# Shaping a minibinder against a bacterial phasin

The target is a bacterial phasin family protein, or possibly one domain of it. Its binding site is a helical surface of aromatic and aliphatic side chains interspersed with polar ones.

Target sequence: MAKETNIPPFMEEGFSSFKQFKFPGADMETLLSTYQRNMELMNAAQKTTTETTQTVMDLQKQYFKSLFDQWNDEIKNSFSKAPADQRTAHQAEAAKAAVDQTIKHVRDVNAIIAKSNETIIESMQKHFKESLSESPDLAKKSKDKR

Starting binder, 66 residues: SSREDLDALVRILRSFKSGKVDLRDPVRFGILLKQFLNDYKNGKAGDVSDDEVKEFRDLFKEVANA

The binder has three helices. Helix 1 and the following loop sit near target M57, Q60 and F64, helix 2 runs from target Q60 to S78, and helix 3 covers target F64, F68 and W71. All structures and binding changes here come from a computational model of the interface, not from measurement. Each mutant is built on the working design, the best binder so far, and compared with it.

## The loop and the aromatic patch

What does V21→F do in the binder's loop?

Prediction: The mutant underperforms the starting design in silico. The larger side chain touches target M57, just as valine does. Binder L23 gains a backbone hydrogen bond to target Q60, but binder F16, V27 and A64 lose touch with target Q60, T102 and K65, respectively.

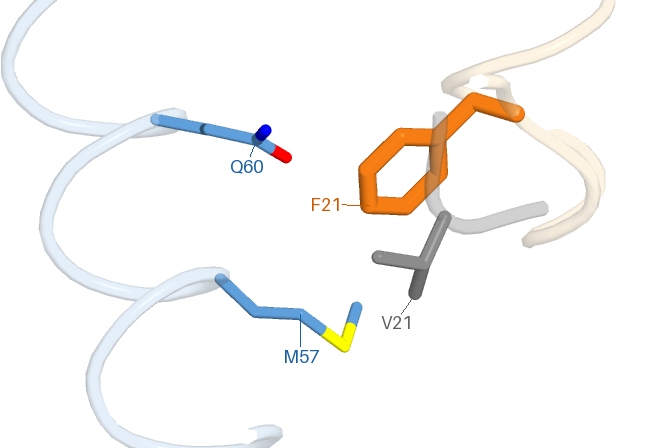
V21→F near target M57 and Q60, with the old binder laid onto the new pose (old side chain gray, new orange, target residues blue). Only one of the repeated predictions is pictured each time, with dashes for its possible hydrogen bonds; the text counts only contacts that most of the models share.

What happens with F29→E in helix 2 and F60→M in helix 3?

Prediction: Binding is expected to be far weaker, and no reliable pose emerges. Both original rings lie against target F64 and L67, and binder F60 also reaches target F68 and W71. A charge probably suits this greasy patch poorly, though either mutation could be responsible.

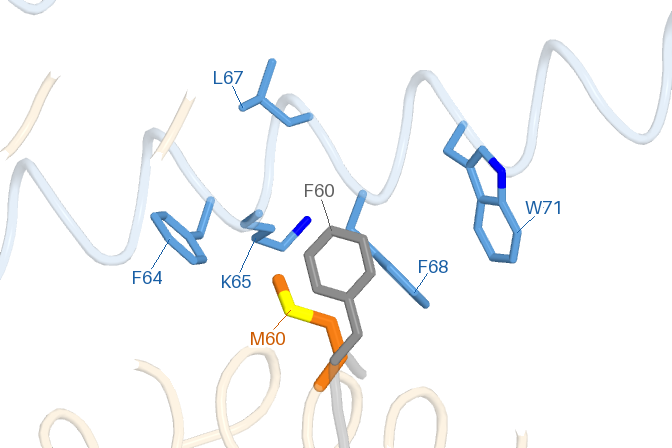
F60→M with target F64, K65, L67, F68 and W71.

How does the nonpolar pair Y40→I and F60→L fare?

Prediction: It is expected to reduce affinity sharply, and the binder cannot be placed with confidence. The mutations remove one ring from target I75 and another from the aromatic patch. Hydrophobicity alone may not replace their size and flat shape.

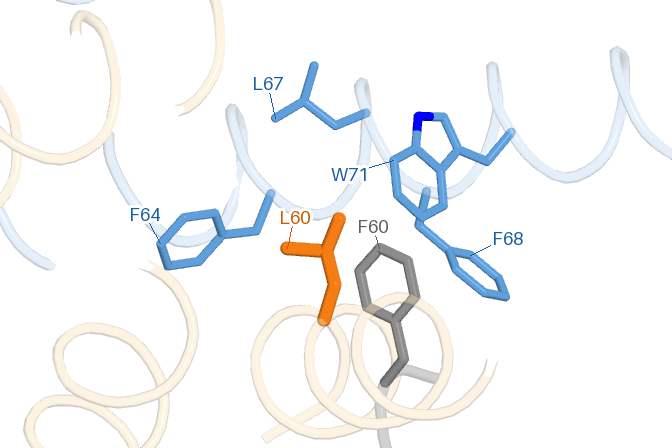
F60→L with target F64, L67, F68 and W71.

What if V21→F comes with P26→D, near the start of helix 2?

Prediction: This mutant is expected to be a stronger binder and becomes the working design. Proline rests against target Q60, Y63 and F64, whereas aspartate hydrogen-bonds to target Q60 and H105 and makes a backbone hydrogen bond with Y63. Binder F21 now also reaches target V56, Q60 and V109, and binder L23 meets target V106 and V109. Since V21→F alone underperforms, P26→D makes the difference in this pairing, perhaps by anchoring the neighboring loop.

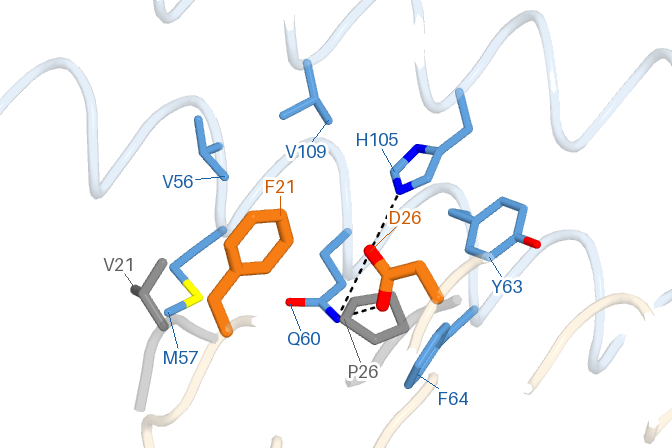
P26→D and V21→F with target V56, M57, Q60, Y63, F64, H105 and V109.

What follows from L33→V in helix 2 together with F60→A?

Prediction: The pair is predicted to diminish binding greatly, leaving no dependable pose. Both original side chains touch target L67 and W71, so shortening them together plausibly hollows out the interface.

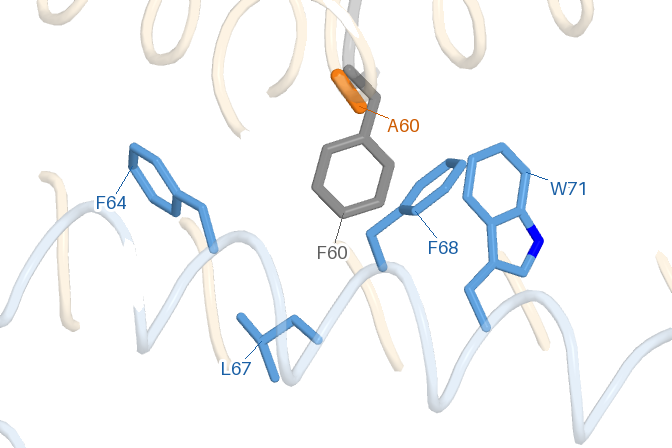
F60→A with target F64, L67, F68 and W71.

## Along helix 2

What does reversing a charge with D26→R do?

Prediction: The mutant underperforms by a wide margin in silico, and its placement is uncertain. Aspartate is short and accepts hydrogen bonds. Arginine, a long donor, probably cannot reproduce its links to target Q60 and H105.

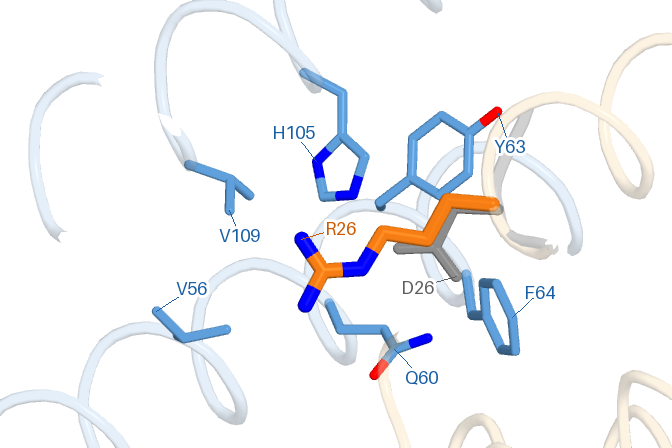
D26→R laid onto the earlier design's pose, with target V56, Q60, Y63, F64, H105 and V109.

How do L23→A and L33→Y act together?

Prediction: They are expected to reduce affinity greatly. Alanine gives up leucine's contacts with target V106 and V109. Tyrosine stays against target L67 and W71 and hydrogen-bonds to their backbone, but binder F21 and D26 lose some contacts. New hydrogen bonds need not offset losses elsewhere, and neither mutation can be blamed alone.

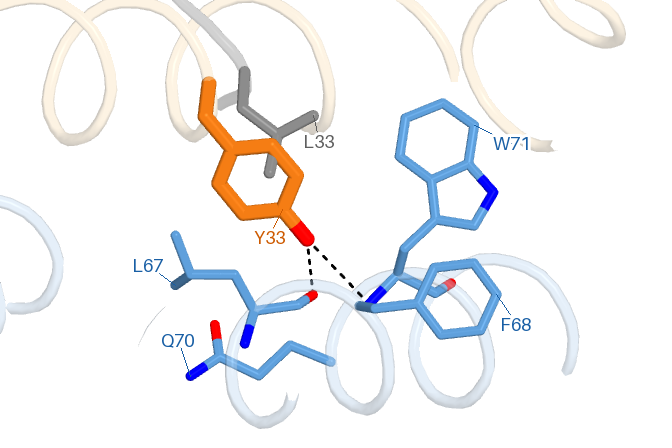
L33→Y with target L67, F68, Q70 and W71.

What comes of adding a hydroxyl with F29→Y?

Prediction: Computed binding is about the same, so the binder keeps F29. Either ring lies against target F64 and L67, and the hydroxyl finds no new partner on the target.

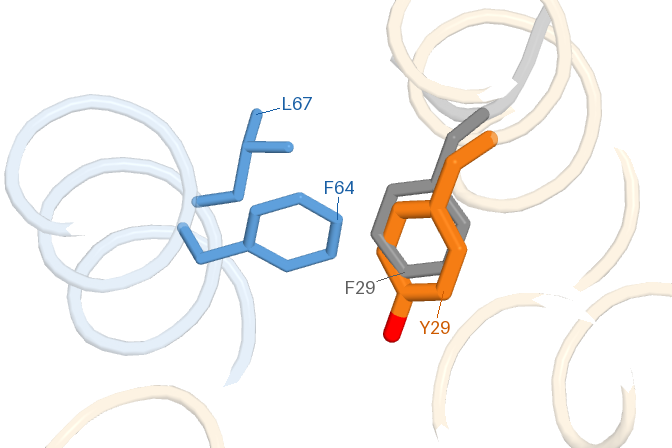
F29→Y with target F64 and L67.

What about K41→I, at the far end of helix 2?

Prediction: The mutation is expected to enhance affinity and joins the working design. Lysine forms a salt bridge with target E74 and touches S78. Isoleucine nestles against both, while binder F21 loses contact with target M57. Exposed salt bridges often contribute little because water competes for the charges, which may explain why a compact nonpolar side chain does better.

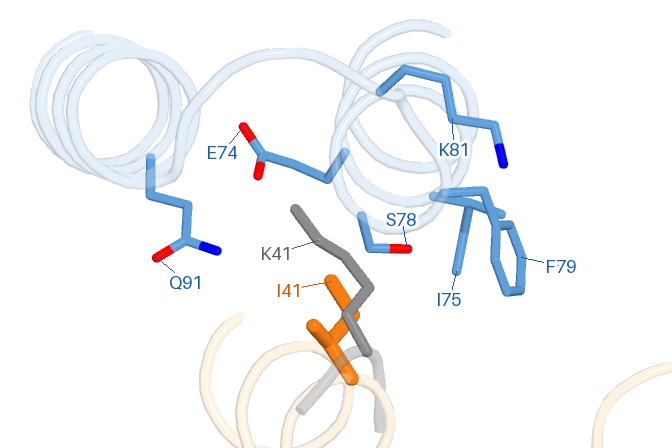
K41→I with target E74, I75, S78, F79, K81 and Q91.

## Helix 3 and the region around target Q60

What does a larger ring, F56→W, do in helix 3?

Prediction: Expected affinity hardly moves, and the mutation is set aside. Tryptophan meets target W71 as phenylalanine does, adding no new partner. Binder V27, V53 and F60 lose contacts at no evident cost.

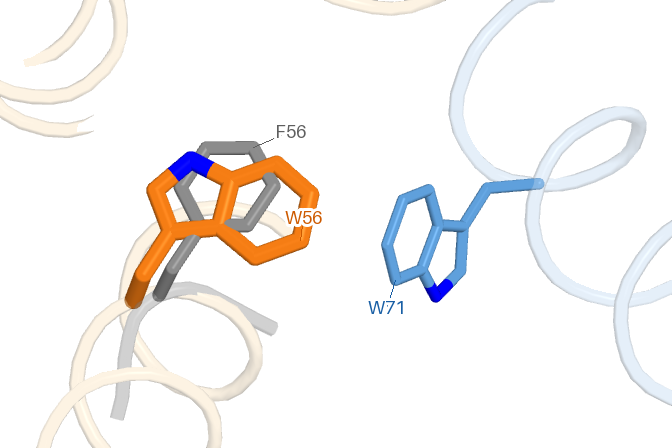
F56→W with target W71.

How does K20→N in the loop combine with L23→H?

Prediction: The mutant performs on a par in silico and is not kept. Binder K20 only grazes the target, and asparagine makes no lasting contact. Histidine trades target V106 and V109 for M57 and Q60, hydrogen-bonding to the latter, while binder F21 leaves target V56 and V109 for F64. The gains and losses seem to balance.

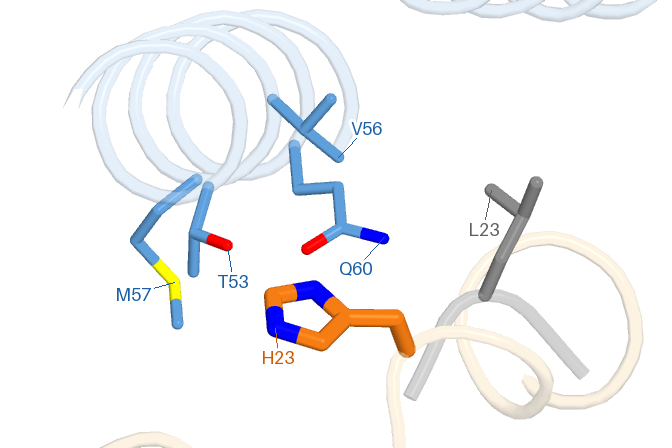
L23→H with target T53, V56, M57 and Q60, the old binder laid onto the new pose.

What results from F29→W plus R57→N in helix 3?

Prediction: Modelled binding is essentially unchanged, as is the working design. Tryptophan keeps the contacts with target F64 and L67. Asparagine exchanges arginine's contact with target F68 for a hydrogen bond to target W71. Binder F21 regains target M57, while binder Y40 and I41 lose target I75 and E74, respectively.

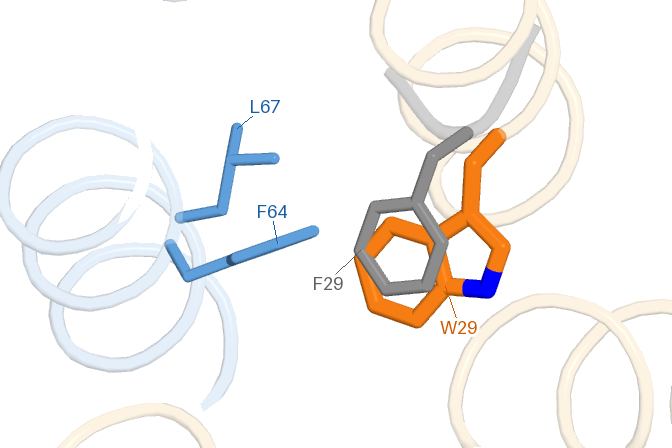
F29→W with target F64 and L67.

And R57→L on its own?

Prediction: This is expected to be a much weaker binder. Leucine touches target W71 instead of F68, and distant binder residues D26 and I41 lose contacts. The asparagine mutant also leaves target F68, so that loss is an incomplete explanation. The position may prefer a polar side chain.

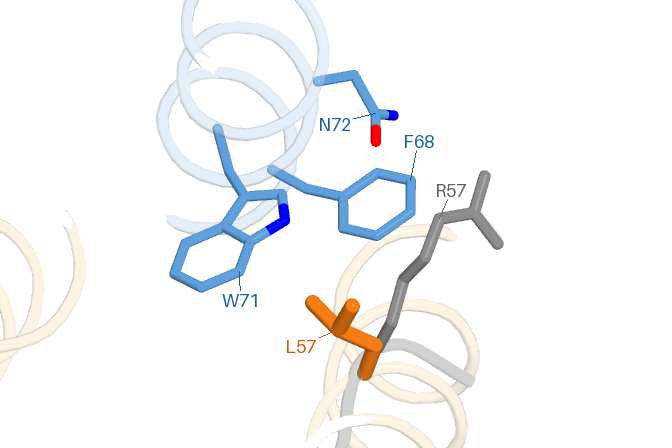
R57→L with target F68, W71 and N72.

What is the effect of D26→I?

Prediction: It is predicted to diminish binding severely. Isoleucine still touches target Q60 and Y63, but the hydrogen bonds and the contact with target H105 disappear. This suggests that aspartate's polar chemistry matters more than simply filling the space.

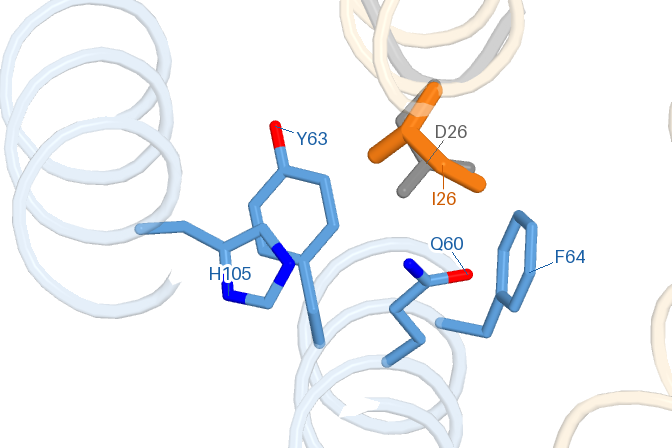
D26→I with target Q60, Y63, F64 and H105.

How does the binder respond to I12→M in helix 1 with L23→P?

Prediction: The mutant underperforms in silico. Binder I12 merely brushes target F64, and methionine finds no stable partner. Proline makes a backbone hydrogen bond to target Q60 but abandons V106 and V109. Binder F21 shifts much as it does with L23→H, though proline lacks histidine's side-chain hydrogen bond, which may account for part of the difference.

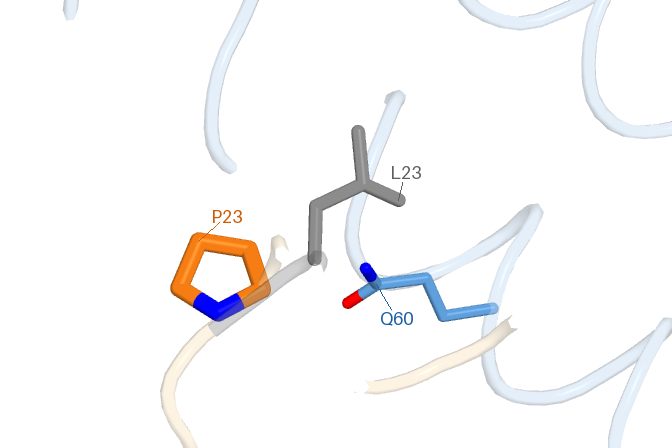
L23→P with target Q60, the old binder laid onto the new pose.

## Around the aromatic patch

What does K61→L do in the binder's helix 3?

Prediction: Expected affinity stays level, and lysine remains. Both side chains touch target F68, so lysine's hydrocarbon stem may already supply what leucine offers.

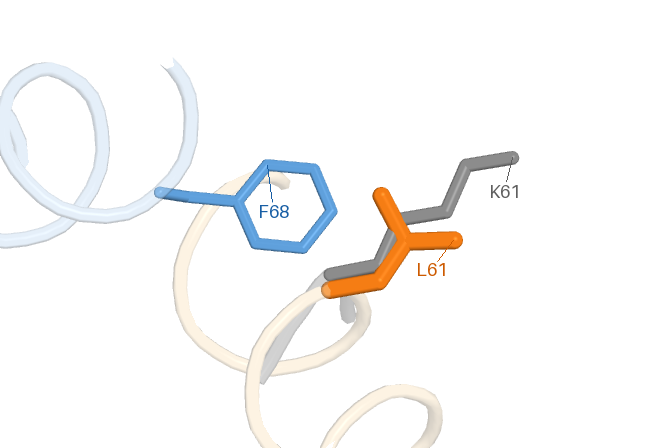
Binder K61→L with target F68.

What about swapping isomers with L13→I in helix 1?

Prediction: The mutant roughly matches the working design in silico and is not adopted. Isoleucine loses leucine's steady contact with target F64, suggesting that this contact contributes little.

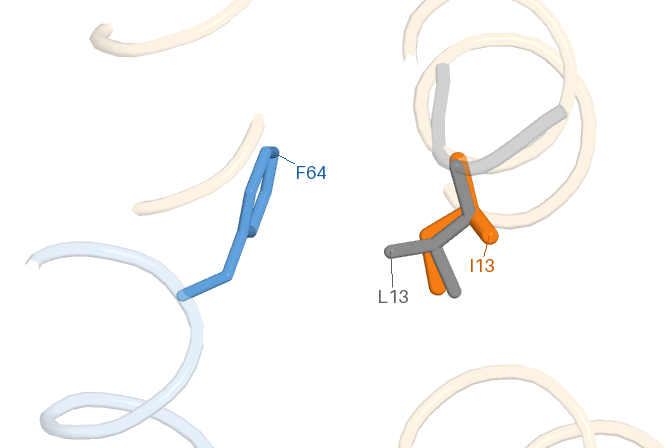
L13→I with target F64.

What happens when F16→I in helix 1 accompanies G30→M in helix 2?

Prediction: The pair is predicted to boost binding, and both enter the working design. Isoleucine keeps target Q60 and F64 but releases target M57 and K61. Where glycine scarcely reaches the target, methionine settles against target L67, A98, V99 and T102. Binder K34 also gains a hydrogen bond to target Q70. Filling that largely nonpolar space is a plausible cause, but neither mutation is tested alone.

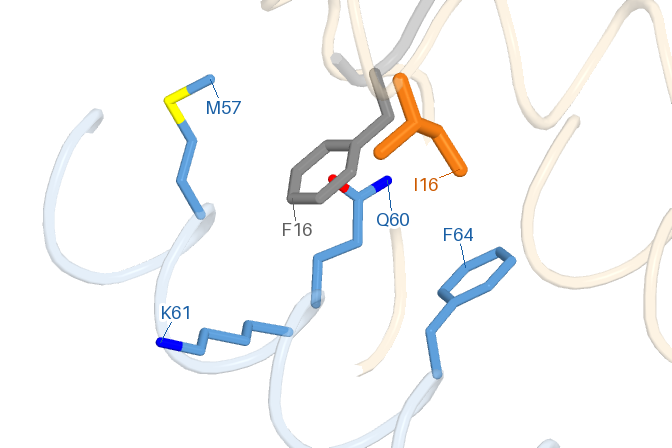
F16→I with target M57, Q60, K61 and F64.

How does D26→G fare alongside V53→W in helix 3?

Prediction: Computed binding is far weaker, and the binder adopts a different pose. Glycine loses the hydrogen bonds to target Q60 and H105, while tryptophan meets target I75 and F79 in place of W71. The lost anchor, the added bulk or both could drive the shift.

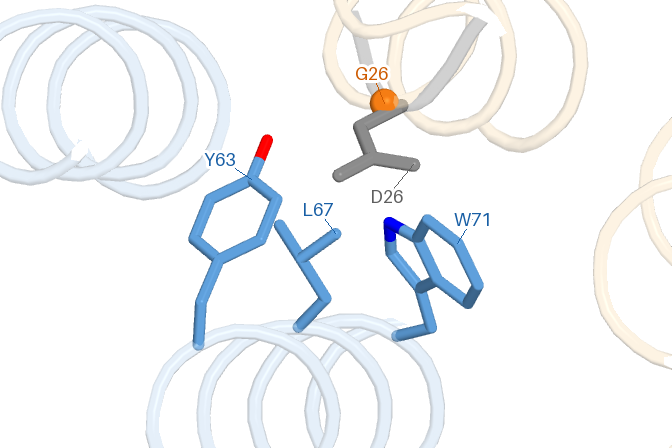
D26→G with target Y63, L67 and W71, the old binder laid onto the new pose.

## The whole interface

The best design carries F16→I, V21→F, P26→D, G30→M and K41→I. It is expected to be a far stronger binder than the starting design, and its interface is modelled with confidence.

Final sequence: SSREDLDALVRILRSIKSGKFDLRDDVRFMILLKQFLNDYINGKAGDVSDDEVKEFRDLFKEVANA

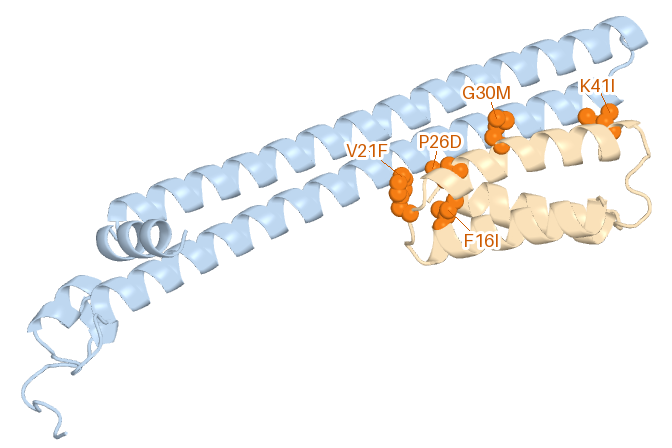
The final complex, with the target pale blue, the binder pale orange and side chains that differ from the start as orange spheres.

The predictions favor broad hydrophobic cover over target F64, L67, F68 and W71, including an aromatic ring at binder position 29, leucine at 33 and phenylalanine at 60. Every mutant replacing binder L33 or F60 fares much worse, although each carries a second mutation.

Beside this core, they favor aspartate at binder position 26, hydrogen-bonded to target Q60 and H105. With it in place, binder F21 and L23 reach the target's nearby valines. They also favor isoleucine at binder position 41 and, in combination with I16, methionine at 30 extending toward target A98, V99 and T102.

The modelled results argue against replacing binder D26, putting leucine at binder position 57, and combinations that shrink the core side chains or add a charge among them. Larger rings at binder positions 29 and 56 appear tolerated but bring no predicted gain.